Researcher: The target is a HAD family hydrolase, and the binder is a 72-residue minibinder.

Target sequence: MTNASSDTERNIFFDVDYTLLGVDGSLRPLAREILQRLVDDGHQLYIWSGNGIRWRDIRKHDLESLVIDCIEKPVSDYVNAVAIMDVKPDLVVDDDLEIVAALGGVWARTYYFPNSRDTGMEDIYRVIQEWAQHGLSDDPQFRAPSRSL

Starting binder sequence: MTREEKIERFLKMLVIALAKFPDVDGVMEQAHAYIDEKYPDDAELRRRMKELGEKYAEIFKELYRRLEEARR

Folding the sequences together gives this model.
Amino acid sequence: MTNASSDTERNIFFDVDYTLLGVDGSLRPLAREILQRLVDDGHQLYIWSGNGIRWRDIRKHDLESLVIDCIEKPVSDYVNAVAIMDVKPDLVVDDDLEIVAALGGVWARTYYFPNSRDTGMEDIYRVIQEWAQHGLSDDPQFRAPSRSL
Amino acid sequence: MTREEKIERFLKMLVIALAKFPDVDGVMEQAHAYIDEKYPDDAELRRRMKELGEKYAEIFKELYRRLEEARR
Repeated sequence: MTNASSDTERNIFFDVDYTLLGVDGSLRPLAREILQRLVDDGHQLYIWSGNGIRWRDIRKHDLESLVIDCIEKPVSDYVNAVAIMDVKPDLVVDDDLEIVAALGGVWARTYYFPNSRDTGMEDIYRVIQEWAQHGLSDDPQFRAPSRSL
Repeated sequence: MTREEKIERFLKMLVIALAKFPDVDGVMEQAHAYIDEKYPDDAELRRRMKELGEKYAEIFKELYRRLEEARR
């Protein structure tokens, strides 16, 4: 029996570069803590990247217990590419507006350099919480998917 | 690692970020925040960063102009 329909639209796909990691490969402030909170809230977290399968980076930052899988991100045509994937995002978190606007999710502020004052992960968490409770968020970082099909 | 070596490493990272991302203003904002914390009194470093940011803004402006010309 497929346990799909009513209570688990909770696959959240996180981009790696400039969403979770800066240009020097350092982890964004509070990333581990926020990912842990999302898991504790019942979400299923996946990592995807245009730069291949990122398990090495996930282990380097001690995130492997929080992440179900690392997969390759589609290069384009996101809606059609996702439609044939074994596991589909219910929400994406990415600094690239194009994929967020296509699939629905949180447009994360790009994280370039280490910055102990960065609040991006806290902002991401707040928007995800609003989405989880209401199916949407009024926050400017949130994007509903551009199309269903 | 000496201070000079650390600064050189930072500038290389900045060049990498500037080369990858057309959001030059966003990259430079974060770069300035970084060096304001690490090297608060280094006016020469700030000038070098400004010059790099201006150079890459020109490069991306020209690149986008050429891409628009080639689209036909």

What is the site like?

Modeller: It is made of target loops, including Y18, V23, D24 and the stretch from T110 to S116. At the start, the binder's F10, M13 and L14 in helix 1 and A31 and Y34 in helix 2 gather around target F113, while its F21, V27 and Q30 meet target Y112. All structures and changes in binding here are computed, not measured. Each variant is compared with the parent sequence, the best design so far.

Researcher: Does K12R sacrifice binding strength?

Modeller: No, predicted strength is preserved. Neither lysine nor arginine at this helix 1 position makes lasting contact with the target, and the charge is unchanged. Elsewhere, binder E37 gains a hydrogen bond to the backbone of target S116, without evident benefit. The parent sequence stays.

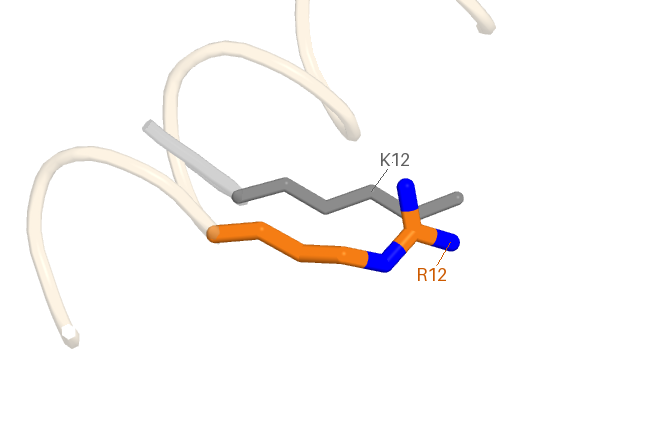
K12R, with the old side chain gray and the new one orange; target residues, blue in close-ups, are too distant to appear here. Only one of the repeated predictions is pictured each time, with dashes for its possible hydrogen bonds; some don't hold up in repeat predictions, and the text doesn't count them.

Researcher: Is the A17F variant better, worse or the same as the parent sequence for binding?

Modeller: About the same, as predicted. The alanine in helix 1 only grazes target V23 and F113, whereas phenylalanine rests against both and reaches Y18 and Y112. However, binder M13 loses contact with target D24. The cost of accommodating the ring may offset its extra packing, and the mutation is not kept.

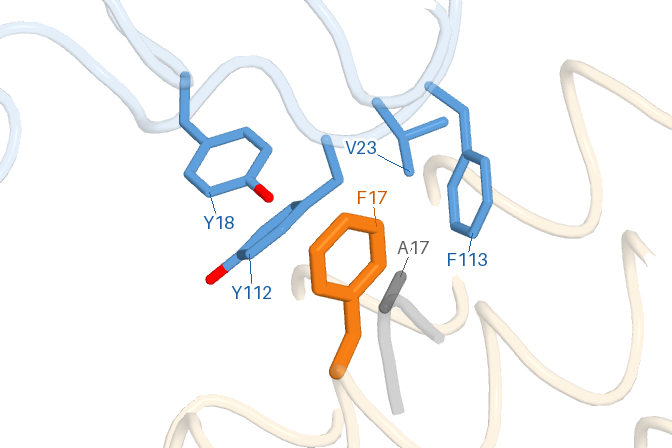
A17F beside target Y18, V23, Y112 and F113.

Researcher: Is Q30D likely to hurt the interaction with the target?

Modeller: Yes, it is predicted to hurt. From helix 2, glutamine hydrogen-bonds to the target backbone at T110, Y112 and F113 and lies against Y112. With aspartate, the binder cannot be placed reliably. Aspartate is shorter, charged and lacks glutamine's hydrogen-bond donor, so it probably cannot reproduce those bonds. Q30 stays.

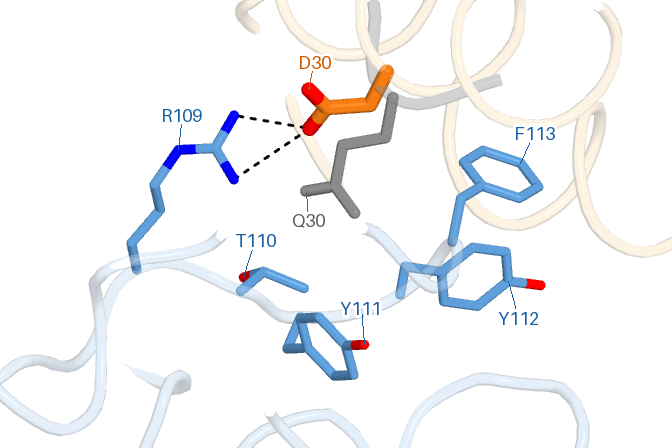
Q30D alongside the target stretch from R109 to F113.

Researcher: Could D25E cost the binder some of its grip?

Modeller: No, the modelled grip stays much as before. This helix 2 position keeps its negative charge, and neither side chain engages the target consistently. Binder Y34 loses its packing against target F113, with little apparent effect. The mutation is not carried forward.

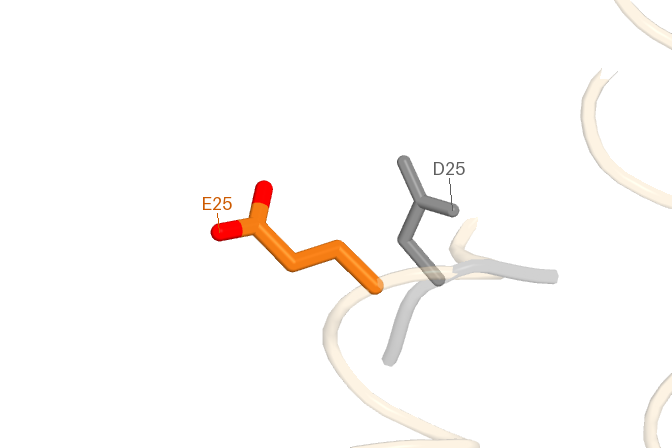
D25E, with no target residue near enough to show.

Researcher: Tell me plainly whether Y34Q helps or harms binding.

Modeller: It harms predicted binding. The tyrosine in helix 2 lies against target F113 and P114, and the glutamine variant has no dependable bound arrangement. Aromatic rings pack well against phenylalanine and proline, so a flexible polar side chain is probably a poor substitute. The parent sequence is unchanged.

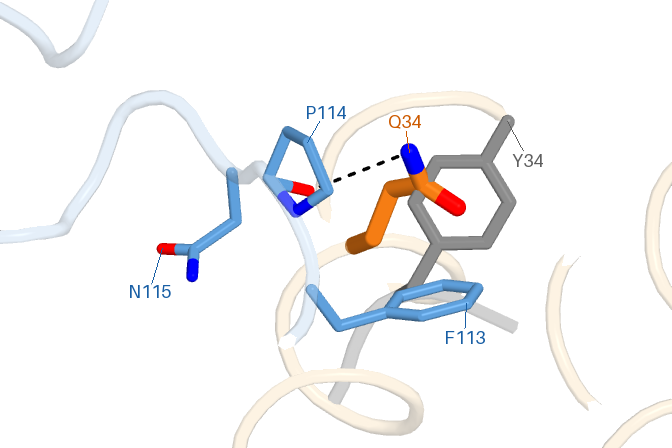
Y34Q near target F113, P114 and N115.

Researcher: Is it true that Y34W would leave binding unaffected?

Modeller: No, binding is predicted to rise. Tryptophan covers the same target residues as tyrosine, F113 and P114. Elsewhere, binder F21 gains packing against target T110, binder Q30 against target F113, and binder E37 hydrogen-bonds to the backbone of target S116. Together with the glutamine result, this suggests that a broad aromatic face suits the position. Y34W joins the parent sequence.

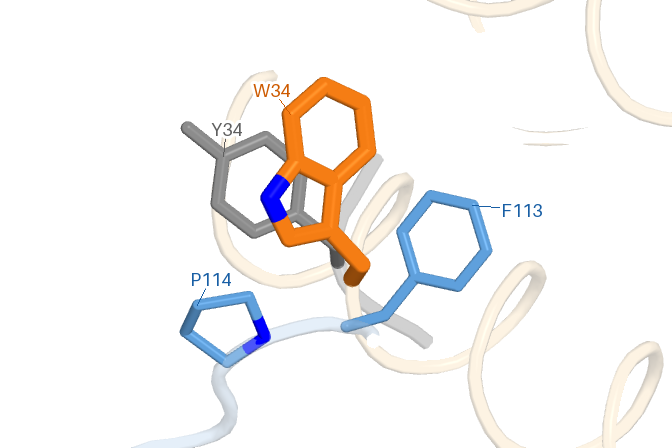
Y34W with target F113 and P114.

Researcher: Does Y64H sacrifice binding strength?

Modeller: No, computed strength improves greatly. Yet neither tyrosine nor histidine at this helix 3 position has a persistent target contact. Binder A33 and E37 newly pack against target N115, so the effect may be indirect, but the contacts do not explain its size. Y64H is carried forward with Y34W.

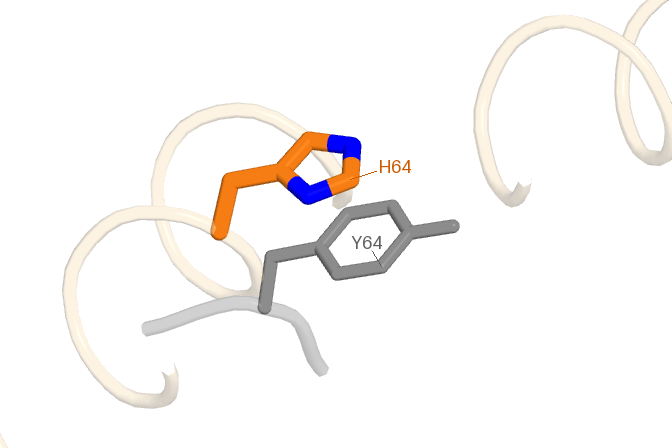
Y64H, with no target residue within drawing range.

Researcher: Does the A33E variant bind better, worse or the same as the parent sequence?

Modeller: Far worse, by prediction. The alanine in helix 2 packs against target N115, while glutamate hydrogen-bonds to it instead. Drawing a charged group away from water may cost more than that bond repays, so a new hydrogen bond need not be a gain. A33 stays.

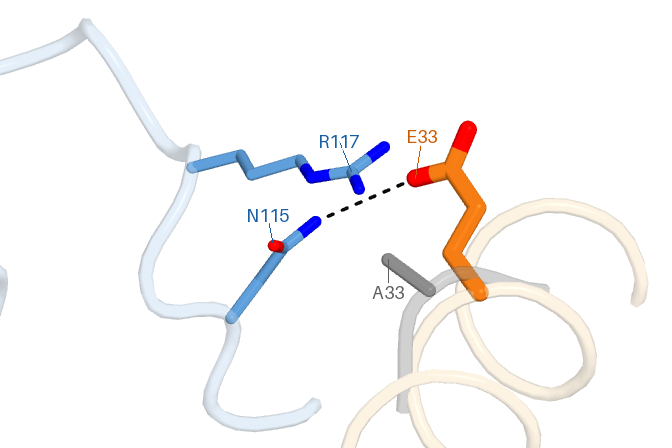
A33E near target N115 and R117.

Researcher: Is L14F likely to hurt the interaction?

Modeller: Yes, it is expected to hurt badly. Both side chains reach target F113 from helix 1, but their neighbours rearrange. Binder M13 loses its packing with target F113 and its backbone hydrogen bond to Y112, and picks up target D24. Binder A17 switches from target Y112 to F113, and binder D23 gains a hydrogen bond to target Y112. The bulkier ring seems to force a less favorable fit, and L14 is retained.

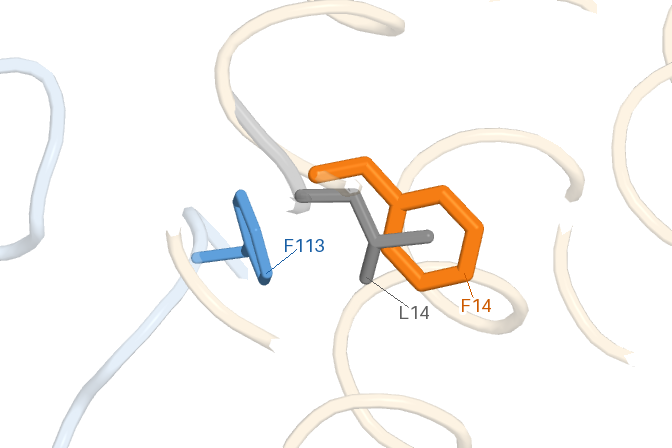
L14F beside target F113, with the old binder laid onto the new pose.

Researcher: Could L14A cost the binder some of its grip?

Modeller: Yes, the predicted grip loosens sharply. Leucine sits against target F113, but with alanine no convincing complex emerges. A methyl group is probably too short to reach the ring. Since both a larger and a smaller residue fare badly, the position appears to need about leucine's size and shape. Leucine stays.

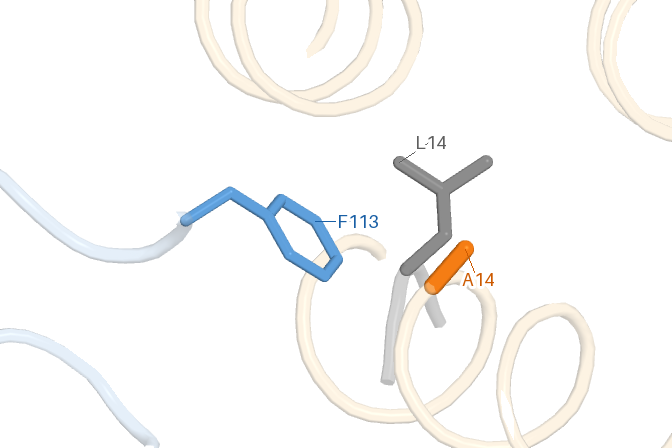
L14A beside target F113.

Researcher: Tell me plainly whether A17L helps or harms binding.

Modeller: It helps greatly in the prediction. In the current parent sequence, alanine packs only against target Y112, whereas leucine reaches Y18, V23, Y112 and F113. Binder M13 gains contact with target V23, and binder D23 both hydrogen-bonds to and packs against target Y112. The M13 backbone bond to Y112 goes, as does the packing of binder A33 and E37 against target N115. Leucine plausibly fills this hydrophobic hollow more comfortably than phenylalanine, though that variant has an earlier parent sequence. A17L is kept.

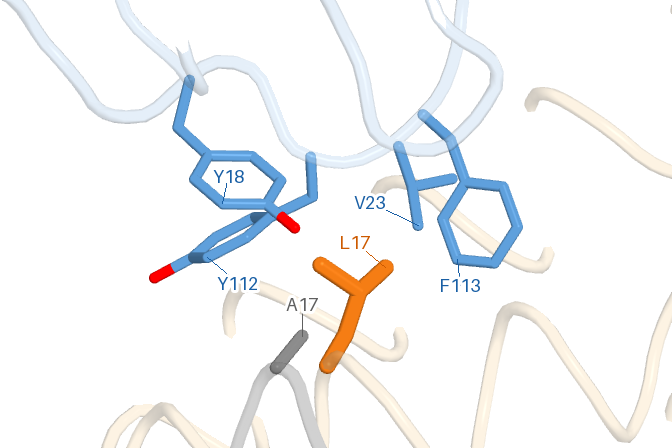
A17L among target Y18, V23, Y112 and F113.

Researcher: Is it true that D23G would leave binding unaffected?

Modeller: No, predicted binding drops steeply. This aspartate in the binder's loop hydrogen-bonds to target Y112 and rests against it. With glycine, the binder's placement becomes uncertain. Losing the side chain removes that bonding group and may also make the loop too flexible. D23 stays.

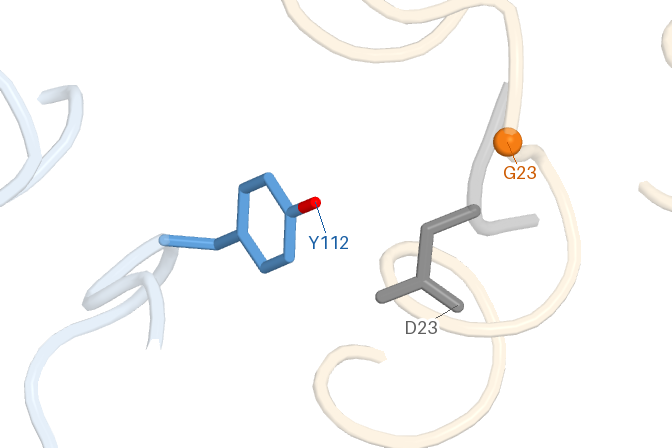
D23G next to target Y112.

Researcher: Does G26F sacrifice binding strength?

Modeller: Yes, a great deal of predicted strength is sacrificed. The glycine in helix 2 only brushes target Y112. Phenylalanine packs against that tyrosine, but binder D23 loses both its hydrogen bond and its packing there. The ring appears to displace a more valuable interaction, which agrees with the D23G result. Glycine is retained.

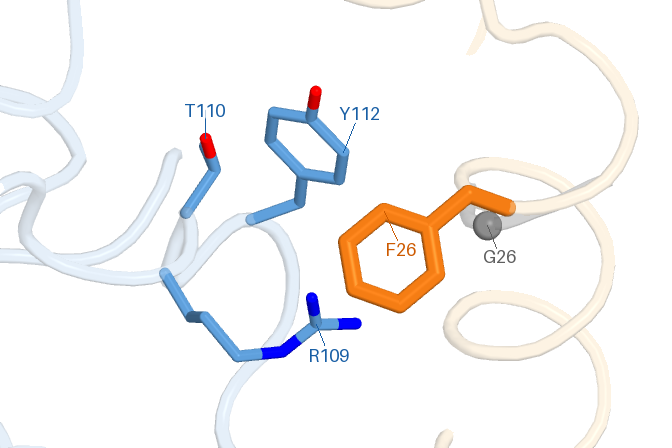
G26F near target R109, T110 and Y112.

Researcher: Is the L17W variant better, worse or the same for binding?

Modeller: Far worse, as modelled. Leucine nestles among target Y18, V23, Y112 and F113, while the tryptophan variant yields no trustworthy pose. The hollow probably has limited room, which would also fit phenylalanine's lack of benefit. L17 stays.

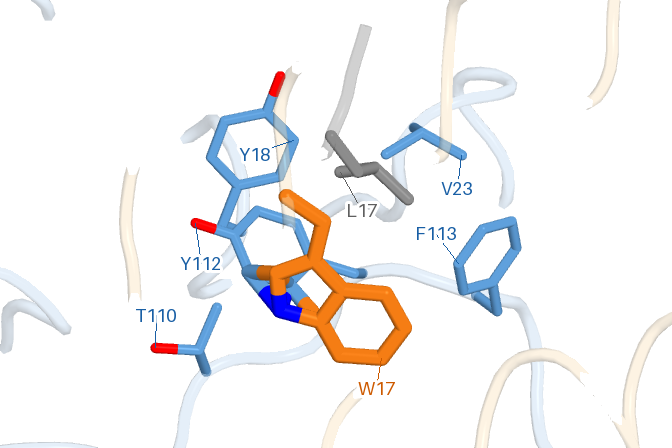
L17W with target Y18, V23, T110, Y112 and F113.

Researcher: Is I16K likely to hurt the interaction?

Modeller: No, the predicted interaction stays about the same. The isoleucine in helix 1 leans on target V23, while lysine only skims Y18 and V23. This looks like an edge position, where packing matters little and a charge can remain in water. The mutation is not adopted.

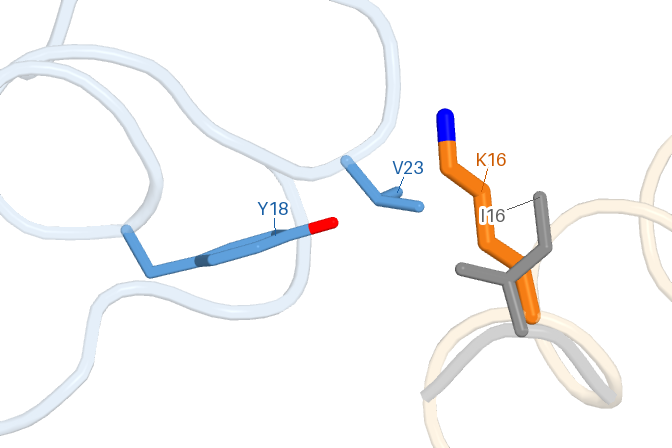
I16K beside target Y18 and V23.

Researcher: Could L17P cost the binder some of its grip?

Modeller: Yes, the computed grip loosens. Proline keeps leucine's contacts with target V23 and Y112 but gives up Y18 and F113, and binder Q30 also stops packing against target F113. Proline probably underfills the hollow and, lacking a backbone amide hydrogen, may distort helix 1. The parent sequence keeps leucine.

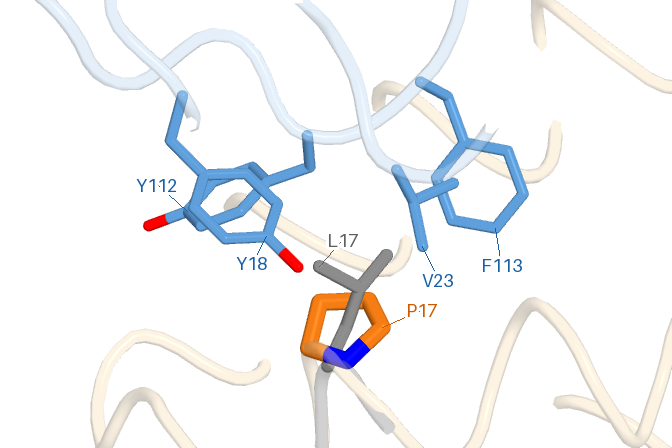
L17P among target Y18, V23, Y112 and F113.

Researcher: Tell me plainly whether I16W helps or harms binding.

Modeller: Neither, really, according to the prediction. Tryptophan trades isoleucine's packing against target V23 for a hydrogen bond to target Y18. As with lysine, very different chemistry makes little difference, which supports the idea of a tolerant edge position. I16 stays.

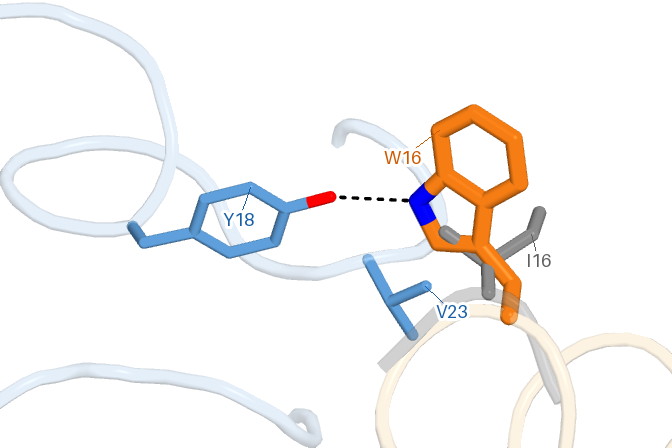
I16W beside target Y18 and V23.

Researcher: Is it true that E37P would leave binding unaffected?

Modeller: No, binding is expected to fall sharply. The glutamate in helix 2 packs against target S116 and hydrogen-bonds to its backbone and side chain. With proline, no reliable bound structure emerges. Proline cannot make those bonds and may also disrupt the helix; this variant does not separate the two effects. E37 is retained.

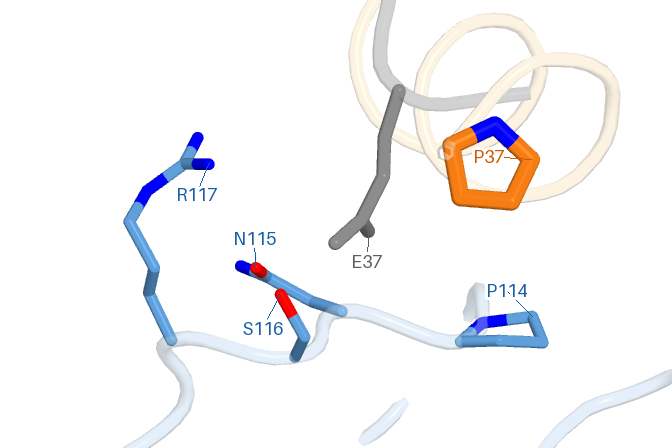
E37P near target P114, N115, S116 and R117, with the variant laid onto the earlier design's pose.

Researcher: Which design is best overall?

Modeller: The one carrying A17L, Y34W and Y64H. It is predicted to bind far better than the start, and its interface is modelled with confidence.

Final binder sequence: MTREEKIERFLKMLVILLAKFPDVDGVMEQAHAWIDEKYPDDAELRRRMKELGEKYAEIFKELHRRLEEARR

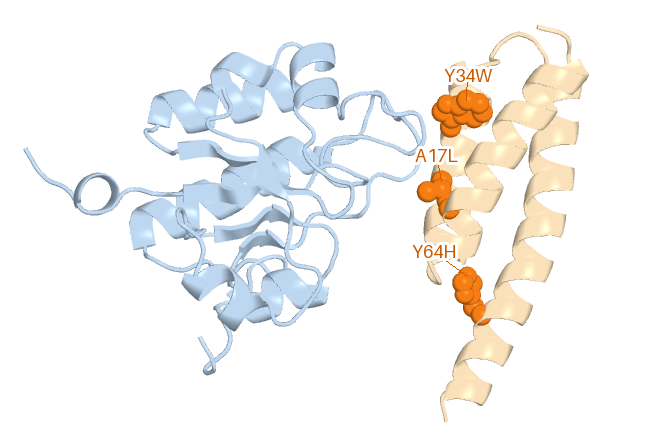
The whole final complex, with the target pale blue, the binder pale orange, and the side chains changed by A17L, Y34W and Y64H as orange spheres.

Researcher: What does this target want from a binder?

Modeller: The predictions favor a close hydrophobic fit around target Y112 and F113. Binder F10, M13, L14 and A31 surround F113, while binder F21 and V27 meet Y112. Leucine does best among the residues tried at binder positions 14 and 17, with L17 also reaching target Y18 and V23. Position 34 favors a broad aromatic ring against target F113 and P114.

They also favor keeping the binder's polar anchors: Q30 for the target's loop backbone, D23 for target Y112 and E37 for target S116. Histidine is preferred to tyrosine at binder position 64 for unclear reasons, while positions 12, 16 and 25 tolerate the mutations tried.

The binder changes they disfavor are alanine or phenylalanine at 14, tryptophan at 17, glutamine at 34, a bulky ring at 26, glutamate at 33, shortening the anchors at 23 or 30, and proline in the helices at 17 or 37.